# Mutating a minibinder against a Bradyrhizobium response regulator

Target, a response regulator from an unclassified Bradyrhizobium, possibly a single domain: MGQGTPIAPTNPLAGKRILIVEDEYFLADDLADEFRRLGADVIGPVSEVVEAQKALQLGRPIDAALLDINLRSEMIFPFARALRELDIFFIFTTGYDKTSIRPEFADVPLWEKPLDIRAFTEGVAELLKGR

Starting design, a 94-residue minibinder: SKEEIKERFYKEIMEGIKEIKNEKDREKLKKLVERLFNASEKPSPYRMSVIYLALVNMKDPEGDLELLKEALEEEDNEELKEVIEFLIEILEEQ

Predicted structure:
């Protein structure tokens, strides 16, 4: 029984490289496992912007980045701006408070924790279809 | 396009250079960046992003030095290496 529905074929993210910036270890691990199950090549997960920047420096293409805005780093928003300048698609995740997103990022998809891992990764896959 | 991305990075890097206090350092860095962007073999915009992030985050010199030194070890492009080396020099002299 192929539990893949028409919207979740064998590898809907095959050929996609997904950067995960998240400092909650179990959540990051769960996200990585699910994206890999959908065929993605996961970069990271990394828990700090310094490590995310190292991934950019390796020069590997990134199709999407998942950025936790509650990361304990002031650099998450400068990093997001760098991704925008690189034309790299990204989305934000946020914790309990709906932290004010800076107006420059008002158009960026935002997902609130706690995440339904499958629904979230399928949503990201759907967003990437138009890209 | 790659060209649009490079133009945006050039603009942002040049704005960041203005925040460097020492005039001689600003002028030298500007020349090195101009050589980099006019080079016949340019590094990818992904690699050039380290310059941008270091200039935006001058308040964390230890973090910037780590980024720049790691990038230098991996970099083959001579023009980008010169920019990275000079940024390291600036940060080490505070």
């Amino acid at each position: 029984m192929g539990q893949g529905t028409p919207i979740a074929p064998t590898n809907p993210l095959a050929g996609k490289r997904i950067l995960i910036v998240e400092d909650e270890y179990f959540l990051a691990d769960d996200l990585a496992d699910e994206f890999r199950r959908l065929g993605a090549d996961v970069i990271g997960p990394v828990s700090e912007v310094v490590e995310a920047q190292k991934a950019l420096q390796l020069g590997r293409p990134i199709d999407a980045a998942l950025l936790d805005i509650n990361l304990r780093s002031e650099m998450i928003f400068p990093f997001a701006r760098a991704l925008r300048e690189l034309d790299i698609f990204f989305i934000f995740t946020t914790g309990y408070d709906k932290t004010s997103i800076r107006p420059e990022f008002a158009d960026v998809p935002l997902w609130e924790k706690p995440l339904d891992i499958r629904a979230f990764t399928e949503g990201v896959a759907e967003l990437l279809k138009g890209r | 396009s790659k060209e649009e991305i490079k133009e945006r990075f050039y603009k942002e890097i040049m704005e960041g250079i203005k925040e460097i206090k020492n005039e001689k350092d600003r002028e030298k860095l500007k020349k090195l960046v101009e050589r980099l962007f006019n080079a016949s073999e340019k590094p990818s915009p992904y690699r050039m992003s380290v310059i941008y992030l270091a200039l935006v985050n001058m308040k964390d010199p230890e973090g910037d030095l780590e980024l720049l030194k790691e990038a230098l070890e991996e970099e083959d492009n001579e023009e980008l290496k010169e920019v990275i080396e000079f940024l390291i020099e600036i940060l080490e002299e505070q």

The target site spans two helical stretches, V49 to L58 and E74 to L86, with loop residues including G59 to I62 and D87. The binder faces it with helices 1, 3 and 4. All structures and outcomes here are computed predictions, untested by experiment. Each trial mutates the running best, initially the starting design.

## 1. Y46R

Binder Y46, in helix 3, lies against target L56, G59, R60, P61, L86 and I88. The Y46R variant is predicted to bind about as well as the running best, which stays unchanged. Arginine keeps the contacts with L56, G59 and L86 and hydrogen-bonds to the R60 backbone, perhaps making up for the lost ring.

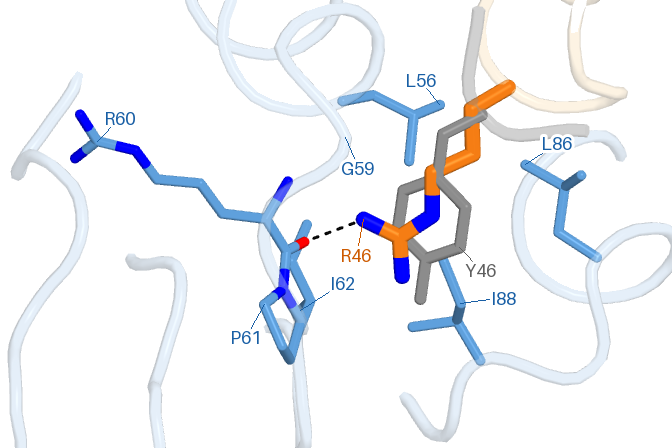
Y46R near target L56, G59, R60 and L86, with the old side chain gray, the new one orange and target residues blue. In every panel, a dashed line is a polar contact in that particular model; only those that persist from model to model count as bonds in the text.

## 2. R8E

Binder R8, in helix 1, forms salt bridges with target E85 and D87 and a hydrogen bond to the E85 backbone. With R8E, the binder is expected to bind far worse. No reliable pose emerges, probably because glutamate brings negative charge to an already acidic patch.

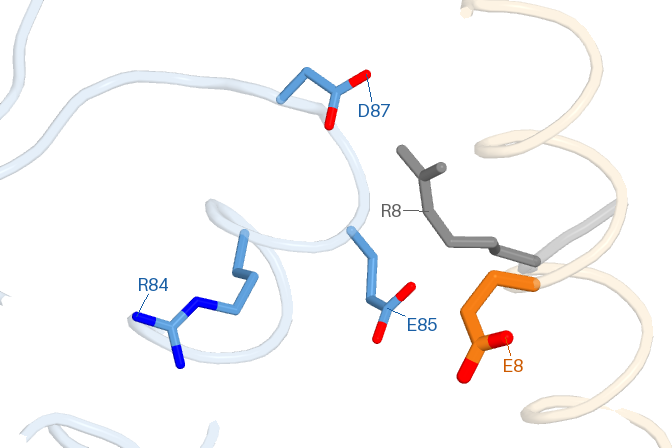
R8E laid onto the earlier pose, beside target E85 and D87.

## 3. V56A

Consider V56A, in helix 3, where the valine touches target P78. Predicted affinity rises, and the variant becomes the running best. Alanine still touches P78, so the contacts do not explain the gain, though a smaller side chain may let the helix sit more comfortably.

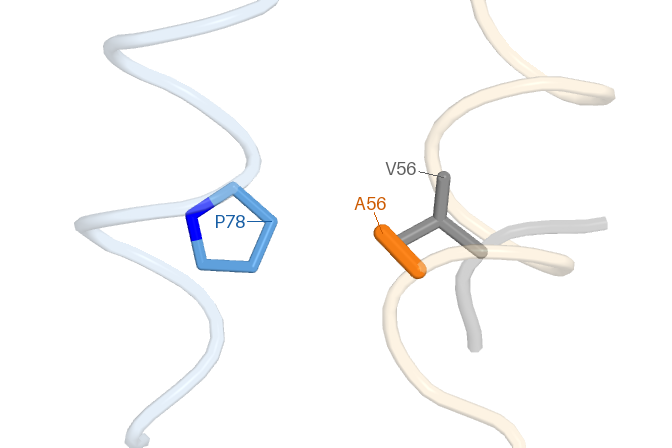
V56A beside target P78.

## 4. I5Q/Y46R

Binder I5, in helix 1, rests on target L86, while Y46 covers L56, G59, L86 and I88. The I5Q/Y46R variant is a better predicted binder than the running best, and both mutations are carried forward.

Q5 stays against target L86 and hydrogen-bonds to its backbone and to D87, while R46 again bonds to the R60 backbone. Binder E12 also gains a salt bridge with target R81. Since Y46R alone made little difference earlier, Q5's polar contacts plausibly contribute, but I5Q is never tested alone.

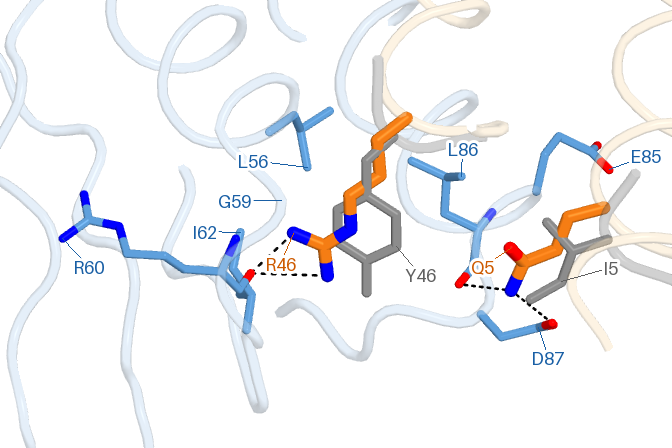
I5Q/Y46R with target L56, R60, L86 and D87.

## 5. F9L/Y52Q

Binder F9, in helix 1, sits against target A82, E85 and L86, and Y52, in helix 3, against P78 and A82. If F9L/Y52Q is made, modelled binding weakens, so the pair is dropped. L9 has no lasting target contact, and Q52 retains only A82. The aromatic rings likely cover this helix face better, though their effects cannot be separated.

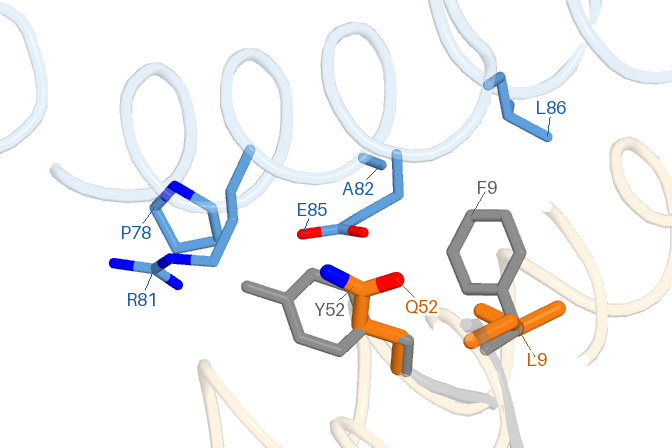
F9L/Y52Q facing target P78, A82, E85 and L86.

## 6. R46N/L67F

Consider R46N/L67F. Binder R46 touches target L56, G59 and L86 and bonds to the R60 backbone, while L67, in helix 4, meets target V50 and Q53. Predicted affinity falls far below the running best.

N46 bonds to the target L56 backbone instead, and F67 keeps leucine's partners. Binder S49 loses its hydrogen bond to target Q53, and binder L53 leaves target F79. The shorter asparagine, the bulkier phenylalanine or both may unsettle helix 3.

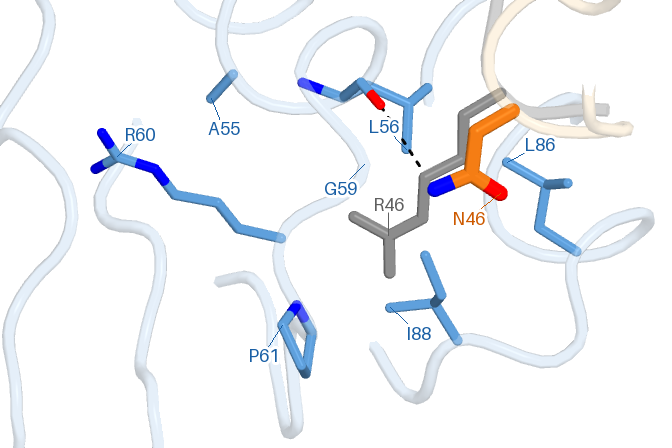
R46N near target L56, G59, R60 and L86.

## 7. Q5L/R46N

Binder Q5 hydrogen-bonds to target D87 and the L86 backbone, and R46 to the R60 backbone. The Q5L/R46N variant is a far worse binder in the prediction. L5 touches L86 and D87 but has no side-chain group for hydrogen bonding, and N46 touches only L56. Losing polar anchors at both positions is a likely cause.

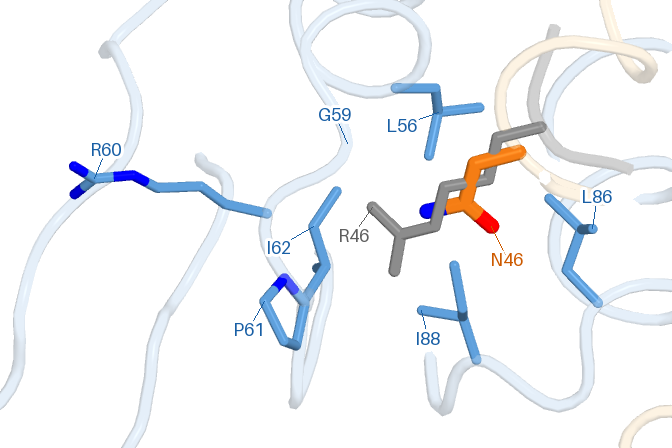
R46N with target L56, R60 and L86.

## 8. Q5Y/R46Y

These mutations replace the same Q5 and R46, bonded to target L86, D87 and R60, with tyrosines. With Q5Y/R46Y, binding is predicted to be much weaker. Y5 keeps the L86 backbone bond but loses D87, while Y46 regains target I88 but loses the R60 bond. Tyrosine and arginine performed alike at 46 earlier, which casts suspicion on Y5 without isolating it.

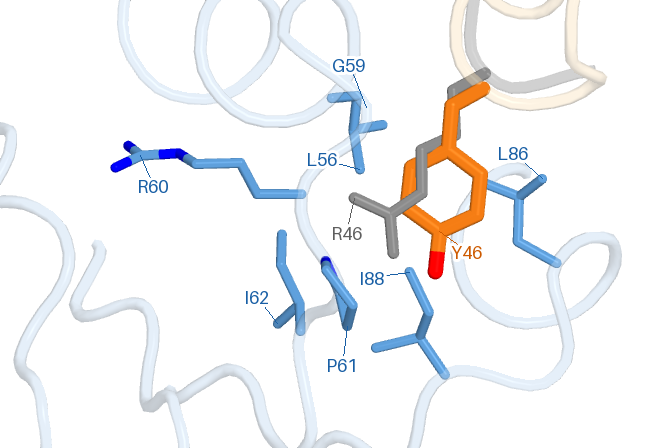
R46Y among target L56, G59, L86 and I88.

## 9. S49F/L67I

Consider S49F/L67I. Binder S49, in helix 3, hydrogen-bonds to target Q53, and L67 touches target V50 and Q53. Computed affinity drops sharply, and the binder's placement becomes uncertain. Phenylalanine cannot make serine's bond and may be too large here, although the branching of I67 could also matter.

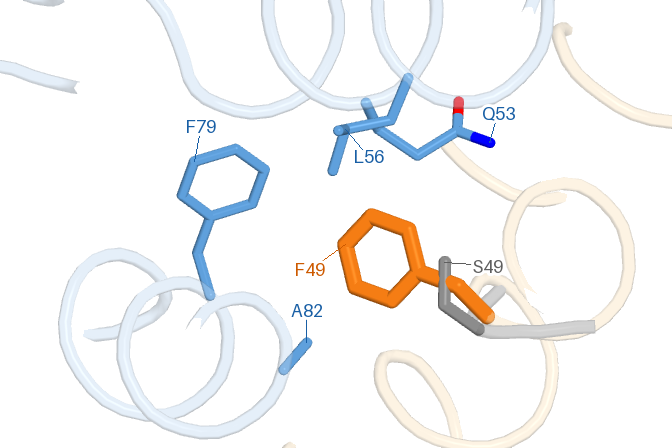
S49F near target Q53, L56, F79 and A82.

## 10. R47I

Binder R47, in helix 3, only grazes target Q57. The R47I variant is predicted to bind far worse than the running best, with no dependable pose. So slight a contact does not explain this. Arginine may support the binder's own fold or complement the target's acidic surface.

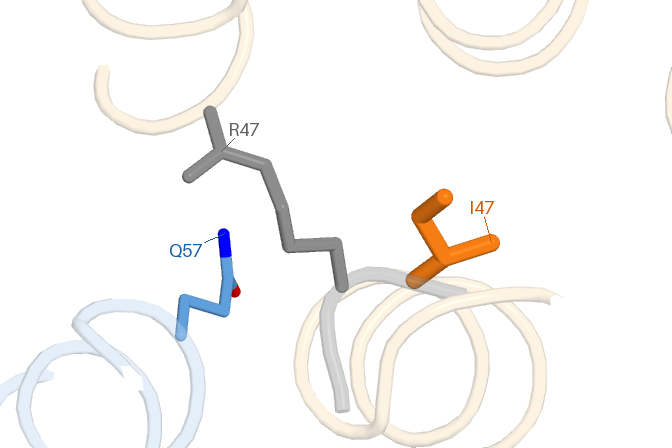
R47I laid onto the earlier pose, near target Q57.

## 11. Q5R/F9M

Binder Q5 bonds to target L86 and D87, and F9 lies across A82, E85 and L86. If Q5R/F9M is made, the binder is expected to bind much less well. R5 merely brushes E85, and M9 makes no consistent contact. Helix 1 seems to lose much of its hold, even though positive charge might look suited to this acidic patch.

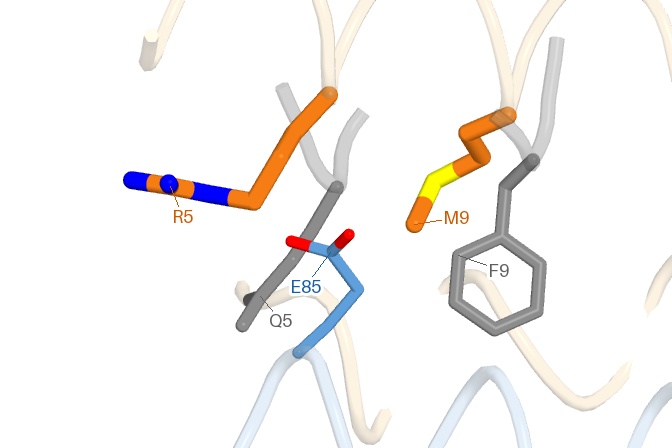
Q5R/F9M near target E85, with the old binder laid onto the new pose.

## 12. A56L/E70Q

Consider A56L/E70Q. Binder A56 touches target P78, and E70, in helix 4, forms a salt bridge with target K54. Predicted affinity is greatly lowered.

L56 on the binder reaches target P78 and R81, while binder Y52 loses P78 and F9 loses A82. Neutral Q70 still touches target K54, whose salt bridge passes to binder E74. Crowding at 56 would fit the earlier gain from alanine, but the lost charge may contribute.

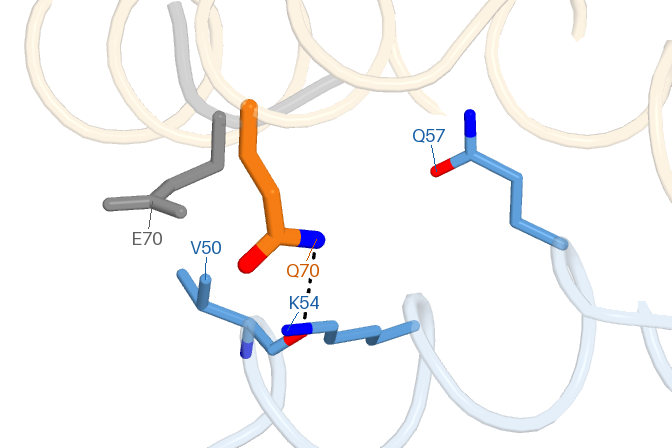
E70Q with target V50, K54 and Q57.

## 13. Q5H/A56Y

Binder Q5 bonds to target L86 and D87, and A56 sits against target P78. The Q5H/A56Y variant is a much poorer predicted binder, and its pose is unresolved. Tyrosine may not fit where alanine does, and histidine may not reproduce glutamine's hydrogen bonds.

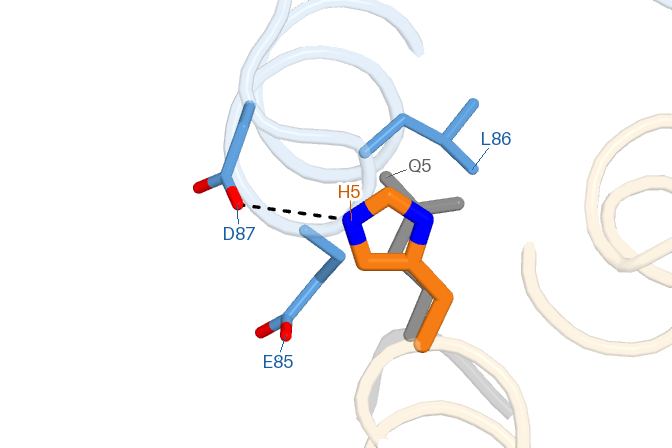
Q5H beside target E85, L86 and D87.

## 14. D64M/A71V

In helix 4, binder D64 lightly touches target M75, and A71 just reaches target Q57. With D64M/A71V, modelled binding improves, and this becomes the running best.

M64 only skims target V50 and M75, while V71 settles against Q57. New hydrogen bonds link binder R46 to the target A55 backbone, the binder R47 backbone to Q57, and binder Y52 to R81, although the salt bridge from binder E12 to R81 is lost. Removing a charge near nonpolar residues and filling space beside Q57 could both help.

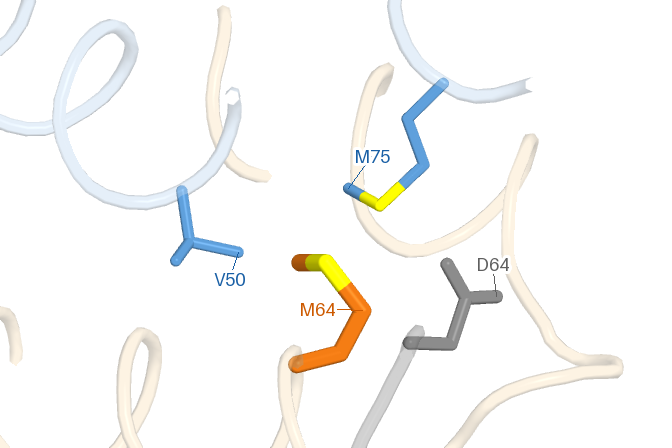
D64M near target V50 and M75.

## 15. P45F/R46W

Consider P45F/R46W, in helix 3. Binder P45 has marginal contact with target L86, while R46 hydrogen-bonds to the backbones of target A55, L56 and R60. Predicted affinity falls steeply, leaving no trustworthy pose. Tryptophan is unlikely to replace arginine's network, and losing proline may disturb the start of the helix.

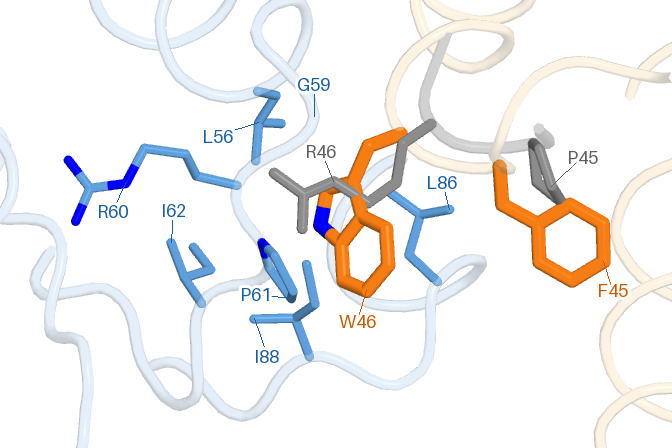
P45F/R46W near target L56, R60 and L86.

## 16. F9Y/R47F

Binder F9 contacts target A82, E85 and L86, and R47 now shares hydrogen bonds with target Q57. The F9Y/R47F variant is computed to bind far worse, without a well-defined pose. The result echoes R47I, so losing that arginine may suffice, and the effect of tyrosine's hydroxyl remains unknown.

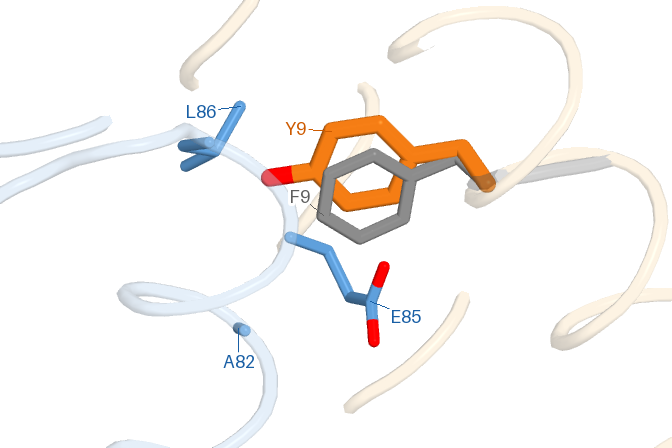
F9Y laid onto the earlier pose, facing target A82, E85 and L86.

## 17. P61V/G63S

In helix 4, binder P61 has no persistent target contact, and G63 grazes target V50. If P61V/G63S is made, predicted binding improves, and both mutations are kept.

V61 still makes no regular contact, and S63 only brushes target V50 and M75. However, binder D60, in the preceding loop, gains a salt bridge with target R72. Replacing proline and glycine may reshape the start of the helix and bring that loop into position.

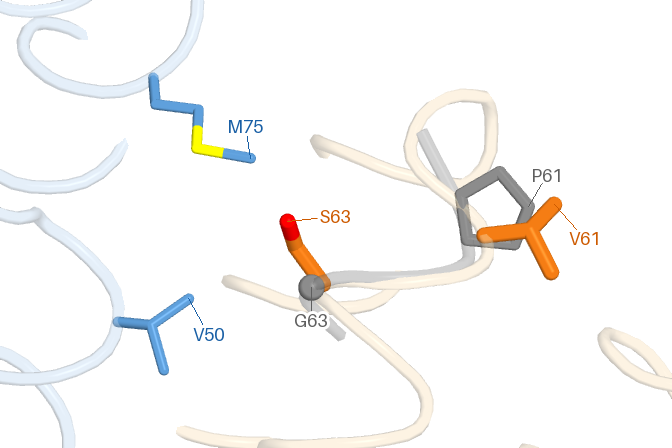
P61V/G63S near target V50 and M75.

## The best design and what the target favors

The overall best carries I5Q/Y46R/V56A/P61V/G63S/D64M/A71V. It has a confidently modelled interface and is predicted to bind far better than the starting design.

Final sequence: SKEEQKERFYKEIMEGIKEIKNEKDREKLKKLVERLFNASEKPSPRRMSVIYLALANMKDVESMLELLKEVLEEEDNEELKEVIEFLIEILEEQ

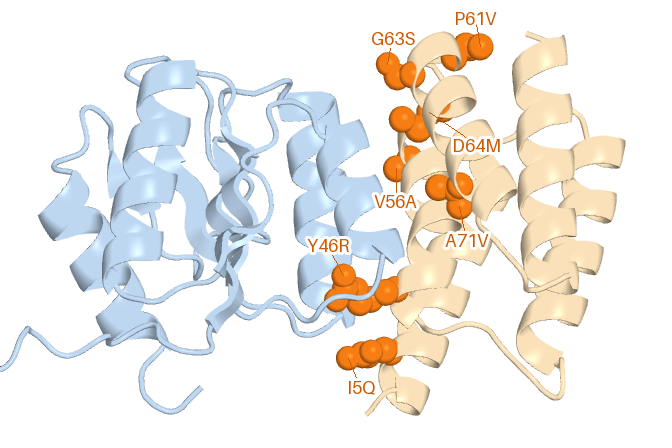
The final complex, with the target pale blue, the binder pale orange and side chains that differ from the start as orange spheres.

On binder helix 1, the predictions favor arginine at 8 against target E85 and D87, glutamine at 5 bonding to L86 and D87, and phenylalanine at 9 over A82 and L86.

On helix 3, they favor a long side chain at 46, ideally arginine bonding to the target backbone around L56 and R60, and arginine at 47 beside Q57. Small residues suit 49 and 56, facing target Q53 and P78, while binder Y52 and L53 cover the surface around P78.

Around helix 4, the best design pairs binder D60 and E70 with target R72 and K54, and sets binder L67 and V71 against target V50 and Q57, respectively.

The predictions argue against negative charge at binder position 8 and a hydrophobic replacement at 47. Bulk at 49 or 56, asparagine at 46, and replacing Q5 or F9 also look unfavorable, though that evidence comes from paired mutations.